Student: The target is a response regulator receiver domain-containing protein from Balneolaceae, possibly just one domain of it: MERINKLKKAIHKTLLDKSSESMTVSEDNPIKVLVVDDDELTRKLIVRLLERNTKAQVTSLSNGIEGLEYIKSHYPDLVILDLMLPGMTGFEILQKMREEELLEKHTKVILVTAKSRPEDVERGFELSADEFISKPFQPQEFIVRIKKVLNKTD

The starting design is a 64-residue minibinder: MKLSKGELKFLFFYLKVFADEDTFRKAFRDILVYILENYLDEDEEFFYEFYSLYRFYERKFDSQ

Modelled complex:
Amino acid sequence: MERINKLKKAIHKTLLDKSSESMTVSEDNPIKVLVVDDDELTRKLIVRLLERNTKAQVTSLSNGIEGLEYIKSHYPDLVILDLMLPGMTGFEILQKMREEELLEKHTKVILVTAKSRPEDVERGFELSADEFISKPFQPQEFIVRIKKVLNKTD
Amino acid sequence: MKLSKGELKFLFFYLKVFADEDTFRKAFRDILVYILENYLDEDEEFFYEFYSLYRFYERKFDSQ
């Protein structure tokens, strides 16, 4: 009976892998995602894509100063960050996160921005961003990249 | 009072024909937000078709 149950689990896992494109983080302790973007379309689209494709707890803000304050108070697992923010820019936020050691090895940063010249991309990664996505993004590609970042165990 | 898909398509074509580029680009974004909020769960293909068109126009505008 034990071998039959083990086989049933293996078959079930294989079927789930083939039919599921969704990342499952934790059913009892959902991953916390912060989105900071002052562009209404992008902000709302990202929130809806995350809600439809993940079990993440999603918070969105349109202001860089409020974004940084949220990060310092709530320690999100993933920050999706625009570089072109009024007041405090995304580079300034990322620099402050690095300086205040808010970028622990488990905290991930994805930059999503129209500001995507090679020097901007290079600077983002030098400041420890985990991924860089140009706007306007392709929704399915965006979800694949998000799930890839969330699956990294390093 | 929810705008129908037909009304949204008509508004888009009207703006495409008669609006200047800056007005069209801004209005396109507003139409997309409206579709996202009102149609994504009901008819996601309607949103994604418009969004794909938006990506096409944004590349075209940026390449000029």

Where do they meet?

Tutor: All structures and binding outcomes here are computed, and none is measured. The binder's second and third helices lie against a target helix bearing nonpolar L41 and L45 and positively charged K44, R48 and R52, with acidic D39 and E40 at its start. Alongside runs the target's stretch from P136 to P139. Each step mutates the running best, initially the starting design.

Student: The binder's Y51 rests on the target's L45 and P139 and hydrogen-bonds to the backbone of F137. How does Y51M look for predicted binding?

Tutor: Poor; it deteriorates sharply, and no reliable bound arrangement emerges. Methionine has neither ring nor hydroxyl, so it probably cannot link those parts of the site as tyrosine does.

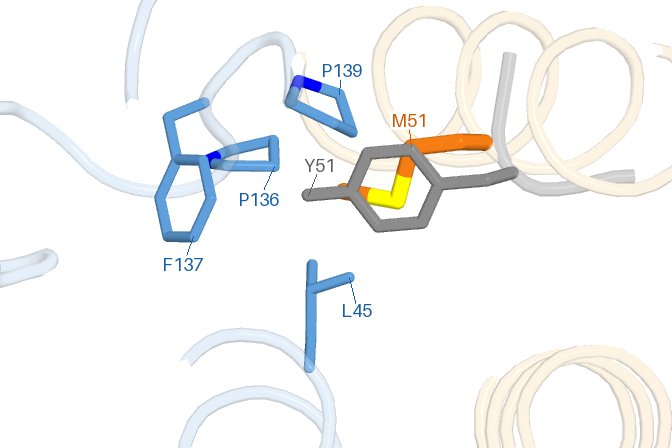
Y51M is shown near the target's L45, F137 and P139, with the old side chain gray, the new one orange and target residues blue. These views use one predicted model apiece and draw its polar contacts as dashes; only those that persist from model to model count as bonds in the text.

Student: The binder's R29 forms a salt bridge with the target's D39, while L32 and F47 touch the target's L41 and L45, respectively. Do R29H, L32M and F47Y leave the target bound more firmly?

Tutor: No, far less firmly in the prediction, with the binder's placement uncertain. Losing the charge pair may hurt, but the mutations cannot be judged separately.

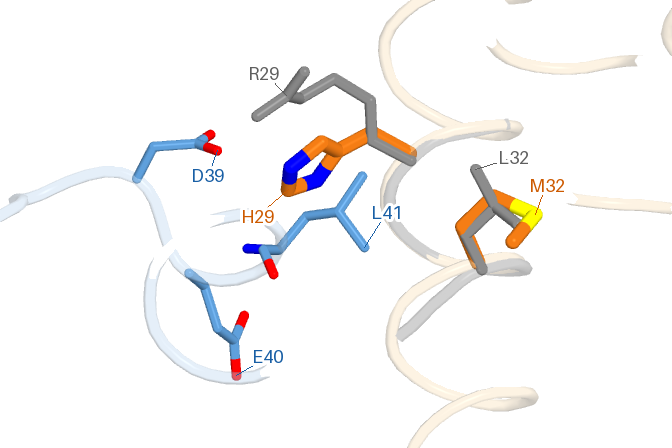
R29H and L32M are overlaid on the earlier pose near the target's D39, E40 and L41.

Student: The binder's L40 lies against the target's R48 and R52. Weaker or stronger with L40Y?

Tutor: Stronger, as modelled, so L40Y joins the running best. Tyrosine touches the same arginines. An aromatic face can lie against their flat, positively charged ends, which plausibly suits them better than leucine does.

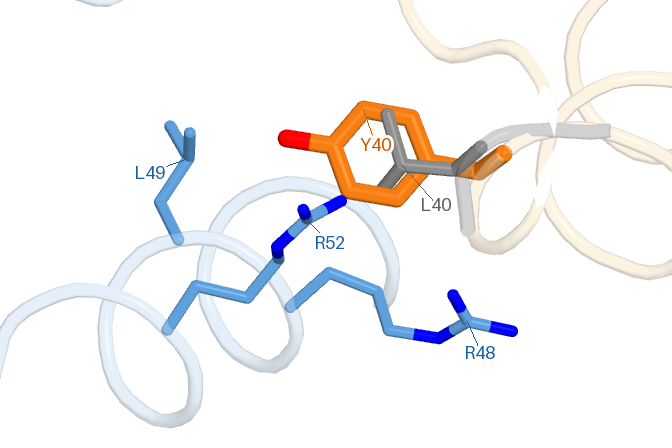
L40Y is shown with the target's R48, L49 and R52.

Student: The binder's E44 makes a salt bridge with the target's R52. What does E44L do to binding?

Tutor: It weakens predicted binding. Leucine only grazes R52, and the binder's L36 stops packing against the target's R48. The negative charge seems useful beside these arginines.

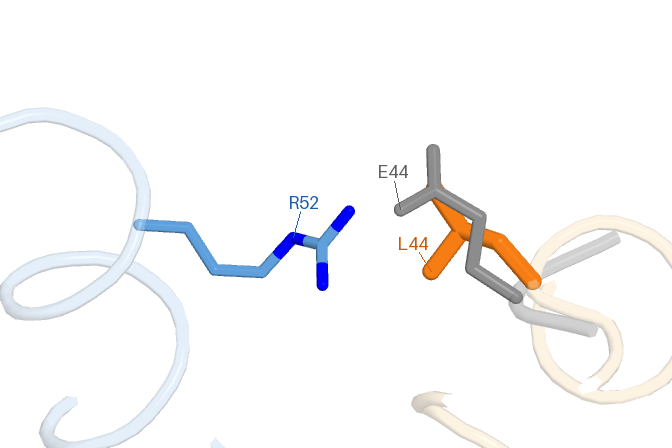
E44L is shown beside the target's R52.

Student: The binder's L32 and V33 touch the target's L41, and V33 also meets E40. The binder's R55 lies along the target's P136, F137 and Q138, hydrogen-bonding to the P136 backbone. Is the L32M, V33H, R55Y version a better binder than the running best?

Tutor: No, it's predicted to be far poorer, with no dependable pose. The new rings may fit badly, though no single mutation can be blamed.

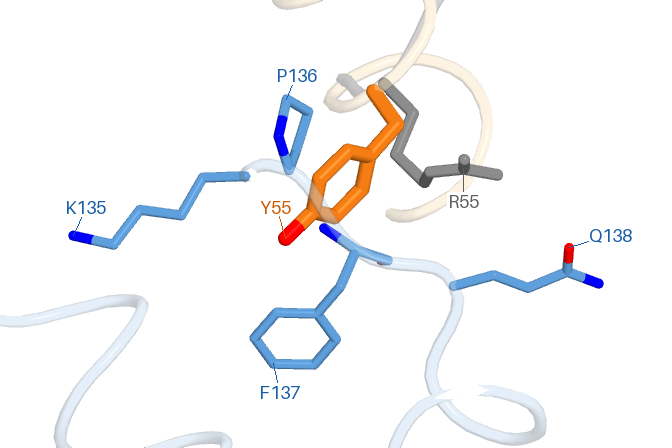
R55Y is overlaid on the earlier pose beside the target's P136, F137 and Q138.

Student: Take the binder's L32 and V33 again, on the target's L41, along with Y51 and its bond to the target's F137. Do L32F, V33A and Y51F make a better binder?

Tutor: No, a worse one by prediction, and the pose shifts. The binder's F32 reaches the target's L41 and L45, A33 moves to the target's L15, and F51 meets the target's L45, L49, F137 and P139. Despite these and other new contacts, hydrogen bonds to the target's F137, P136 and R48 disappear. Extra nonpolar contact may not repay those losses.

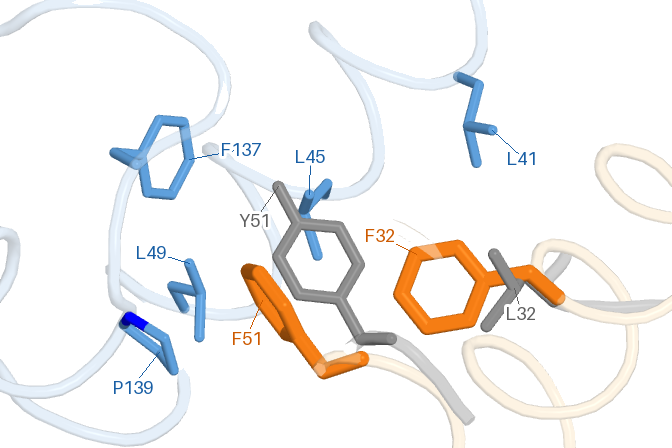
Y51F and L32F are shown near the target's L41, L45 and F137, with the old binder overlaid on the new pose.

Student: The binder's D41 and E44 pair with the target's R48 and R52, respectively, and Y54 touches the target's L41 and P136. How do D41N, E44P and Y54K look?

Tutor: Poor; predicted binding falls steeply, and the binder has no trustworthy placement. Both acids vanish, proline can disrupt a helix, and lysine brings charge to a nonpolar patch. Any of these could contribute.

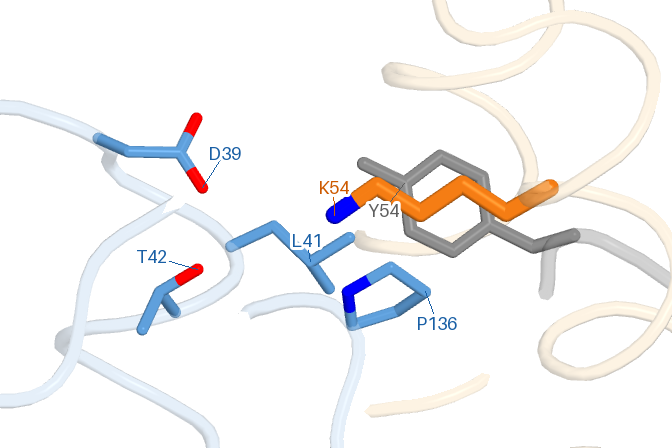
Y54K is shown near the target's L41, T42 and P136.

Student: Between them, the binder's L32, F47 and Y51 cover the target's L41, L45 and P139. Is the target held more firmly with L32A, F47I and Y51F?

Tutor: No, much less firmly, the prediction says, and the pose is unresolved. Shrinking two side chains and removing a hydroxyl probably leaves the middle of the interface underfilled and less well anchored.

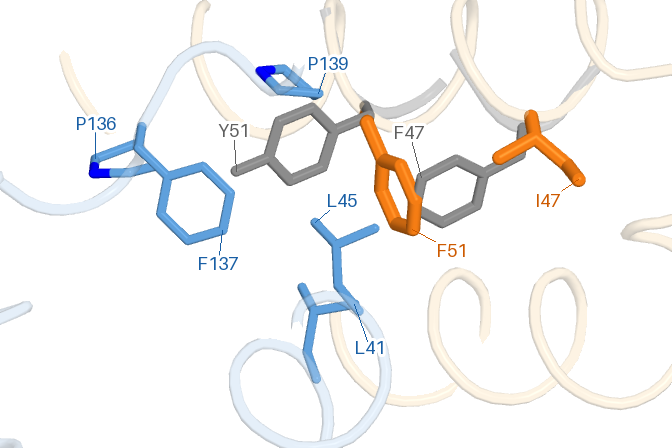
Y51F and F47I are overlaid on the earlier pose near the target's L41, L45 and P139.

Student: The binder's V33, F47 and Y54 all touch the target's L41, and also reach its E40, L45 and P136, respectively. Weaker or stronger with V33Y, F47S and Y54V?

Tutor: Much weaker, as computed, without a convincing complex. Removing two rings while adding bulk elsewhere may spoil the fit around the target's L41.

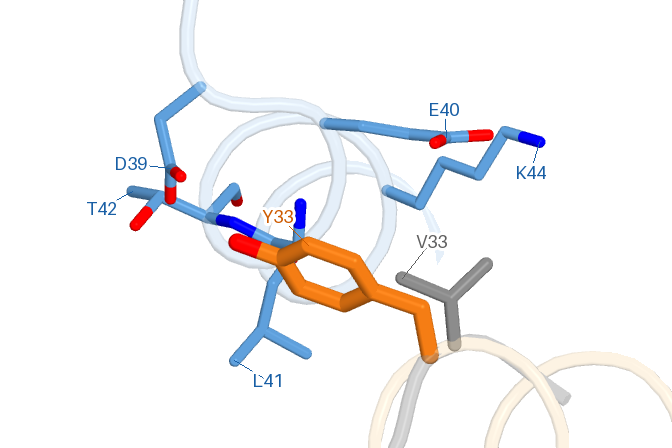
V33Y is overlaid on the earlier pose near the target's E40, L41 and K44.

Student: The binder's Y40 covers the target's R48 and R52, R55 runs along the target's P136 to Q138, and E58 touches that P136. What do Y40K, R55L and E58A do?

Tutor: They greatly weaken predicted binding. The binder's K40 touches the target's R48 and makes a backbone hydrogen bond to R52, but the binder's D41 loses its salt bridge to R48. Its L55 still meets the target's P136 and Q138, while A58 hardly reaches that proline and Y54 leaves it. Lysine among arginines is a plausible liability, though this step cannot isolate it.

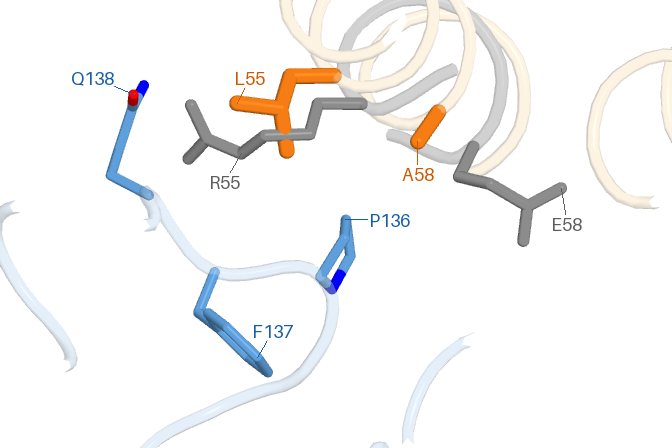
R55L and E58A are shown with the target's P136, F137 and Q138.

Student: The binder's L36 nestles among the target's K44, L45 and R48, F47 covers the target's L41 and L45, and R55 follows the target's P136 loop. Does the L36Y, F47N, R55F version beat the running best?

Tutor: No, it's a far poorer binder in the model, with no credible docking. Tyrosine might crowd the leucine's place, and polar asparagine is an unlikely cover for the target's leucines.

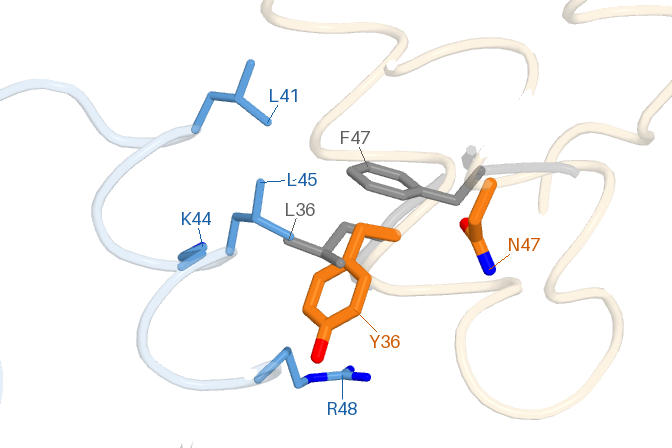
L36Y and F47N are overlaid on the earlier pose near the target's L41, K44, L45 and R48.

Student: The binder's R55 bonds to the target's P136 backbone and touches F137 and Q138. Does R55N alone make a better binder?

Tutor: No, a much worse one, by prediction. Asparagine touches only P136, and the binder's Y54 and E58 both lose that proline. A short polar side chain apparently covers too little of this loop.

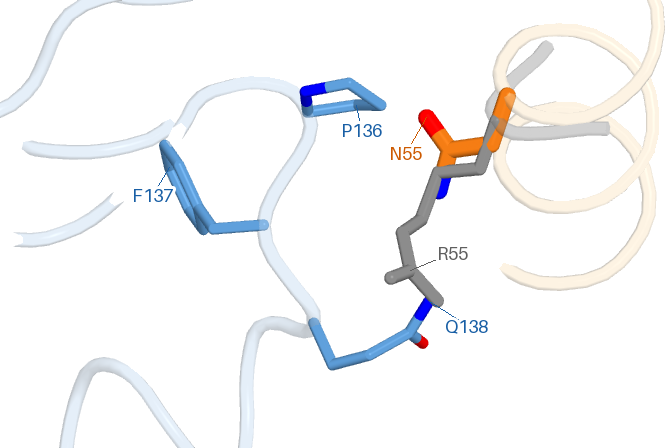
R55N is shown with the target's P136, F137 and Q138.

Student: The binder's R29 pairs with the target's D39, L36 sits among the target's K44, L45 and R48, and Y40 lies on the target's R48 and R52. How do R29N, L36Q and Y40E look?

Tutor: Poor; expected binding drops heavily, and the placement is unreliable. Glutamate could complement the arginines, but that probably cannot offset losing a ring, a nonpolar contact and a salt bridge together.

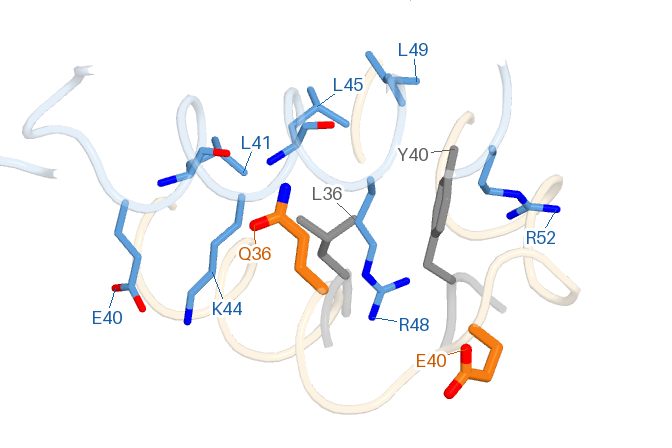
L36Q and Y40E are overlaid on the earlier pose near the target's L45, R48 and R52.

Student: The binder's Y34 has no lasting target contact, E37 pairs with the target's K44 close to like-charged E40, and R55 lies along the target's P136 loop. Do Y34Q, E37D and R55L hold the target more firmly?

Tutor: Yes, more firmly in the prediction, and all three enter the running best. The binder's Q34 stays off the target. Its D37 keeps the salt bridge and now also packs against the target's K44, though E40 remains close. Its L55 gives up the hydrogen bond and the target's F137 but retains P136 and Q138, suggesting that nonpolar coverage can suffice. R55L also appeared in a much poorer combination, so credit belongs to the set.

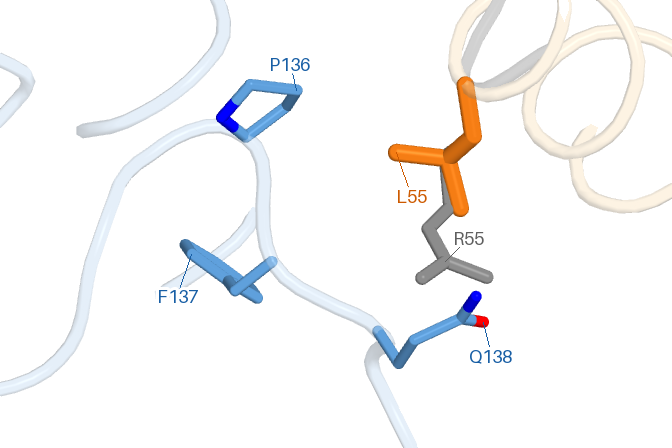
R55L is shown by the target's P136, F137 and Q138, with the old binder overlaid on the new pose.

Student: The binder's I35, Y57 and R59 make no consistent contact with the target. Weaker or stronger with I35V, Y57E and R59K?

Tutor: Weaker, as modelled. The replacements also stay clear of the target, so contacts don't explain it.

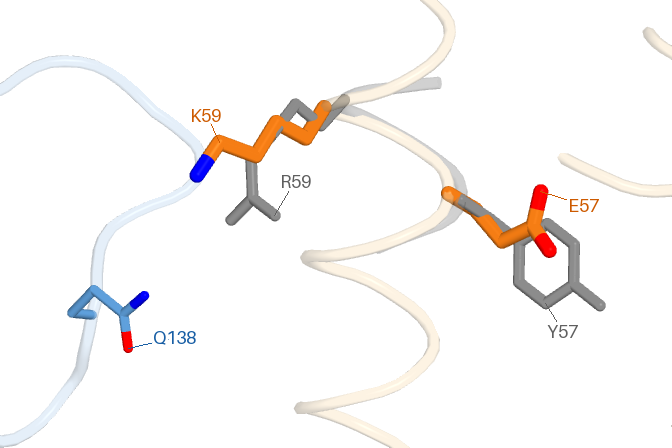
R59K and Y57E are shown with the target's Q138.

Student: The binder's R29 pairs with the target's D39 and touches L41, while the binder's F10 and F61 lie outside the interface. What do F10E, R29K and F61I do?

Tutor: They weaken predicted binding. Lysine preserves both interactions, the other replacements remain off the target, and the binder's D41 gains a backbone hydrogen bond to the target's R52. The cause is unclear, though losing the phenylalanines might unsettle the binder's fold.

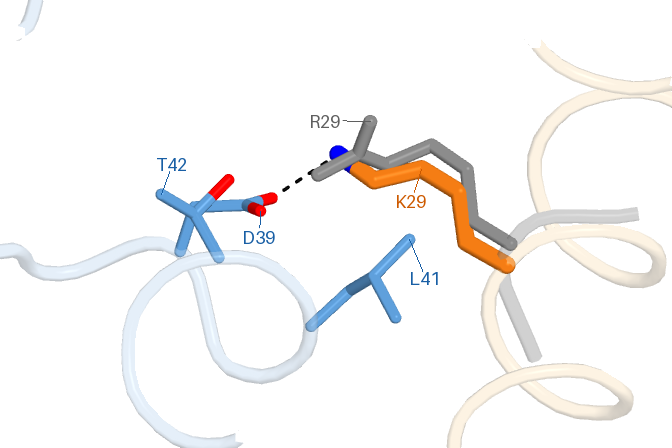
R29K is shown with the target's D39, L41 and T42.

Student: The binder's R29, V33 and Y54 share the target's L41, and also meet its D39, E40 and P136, respectively. Is the R29A, V33T, Y54F version better than the running best?

Tutor: No, it's predicted to be poorer. The binder's A29 loses the salt bridge and only brushes the target's L41, T33 keeps just the target's E40, and F54 keeps just the target's L41. These losses probably add up.

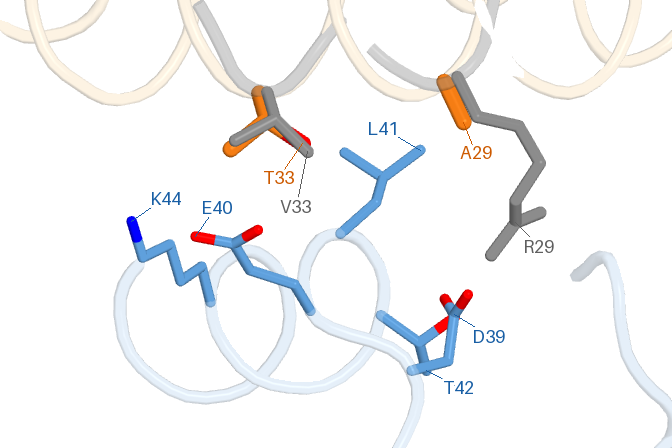
V33T and R29A are shown near the target's D39, E40 and L41.

Student: The binder's E58 rests against the target's P136. Does E58M make a better binder?

Tutor: No, a worse one, as computed. Methionine touches the same proline, so the contacts offer no explanation.

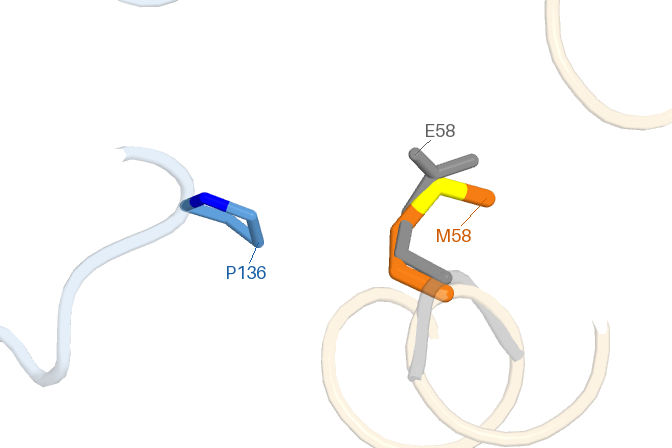
E58M is shown beside the target's P136.

Student: The binder's Y40 packs against the target's R48 and R52. How does Y40H look?

Tutor: Poor; predicted binding deteriorates sharply. Histidine hydrogen-bonds to the target's R48, as does the backbone at the binder's Y39, but the packing on both arginines goes, along with the salt bridge from the binder's D41 to R48. Broad coverage seems to matter more here than added hydrogen bonds.

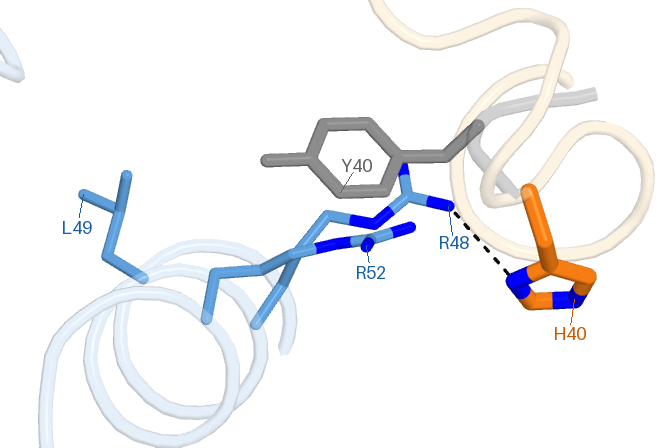
Y40H is shown with the target's R48, L49 and R52.

Student: Which design comes out best overall?

Tutor: The one carrying Y34Q, E37D, L40Y and R55L. It is predicted to bind far better than the start, with a confidently modelled interface. Its sequence is: MKLSKGELKFLFFYLKVFADEDTFRKAFRDILVQILDNYYDEDEEFFYEFYSLYLFYERKFDSQ

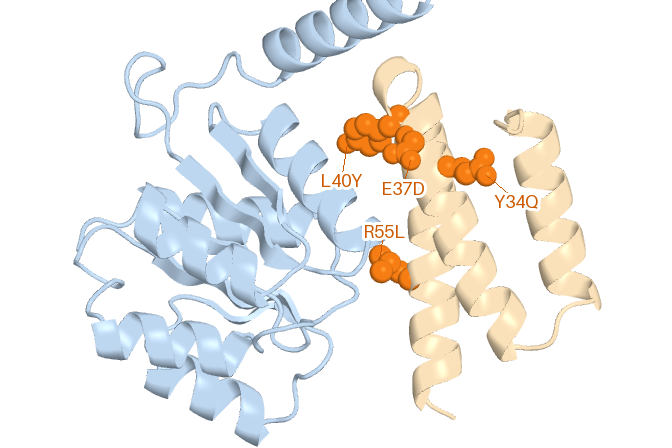
The final complex shows the target in pale blue, the binder in pale orange and the side chains changed from the start as orange spheres.

Student: So what does this target want from a binder?

Tutor: The predictions favor a nonpolar center, with the binder's L32, V33, L36, F47 and Y54 covering the target's L41 and L45, although these were only changed in groups. The binder's Y48 and Y51 meet the target's P139, and Y51 offers both a ring and a hydrogen bond to the target's F137 backbone.

Around that center, they favor complementary charges: the binder's R29 facing the target's D39, and acids at binder positions 37, 41 and 44 facing the target's K44, R48 and R52. Tyrosine at binder position 40 is preferred over leucine or histidine against those arginines. Along the target's P136 loop, they favor leucine or arginine at binder position 55, long enough to reach the target's Q138, and glutamate over methionine at binder position 58.

They argue against shrinking the central side chains or making them polar, removing the acids, putting asparagine at binder position 55, and assuming that residues away from the target can be changed freely.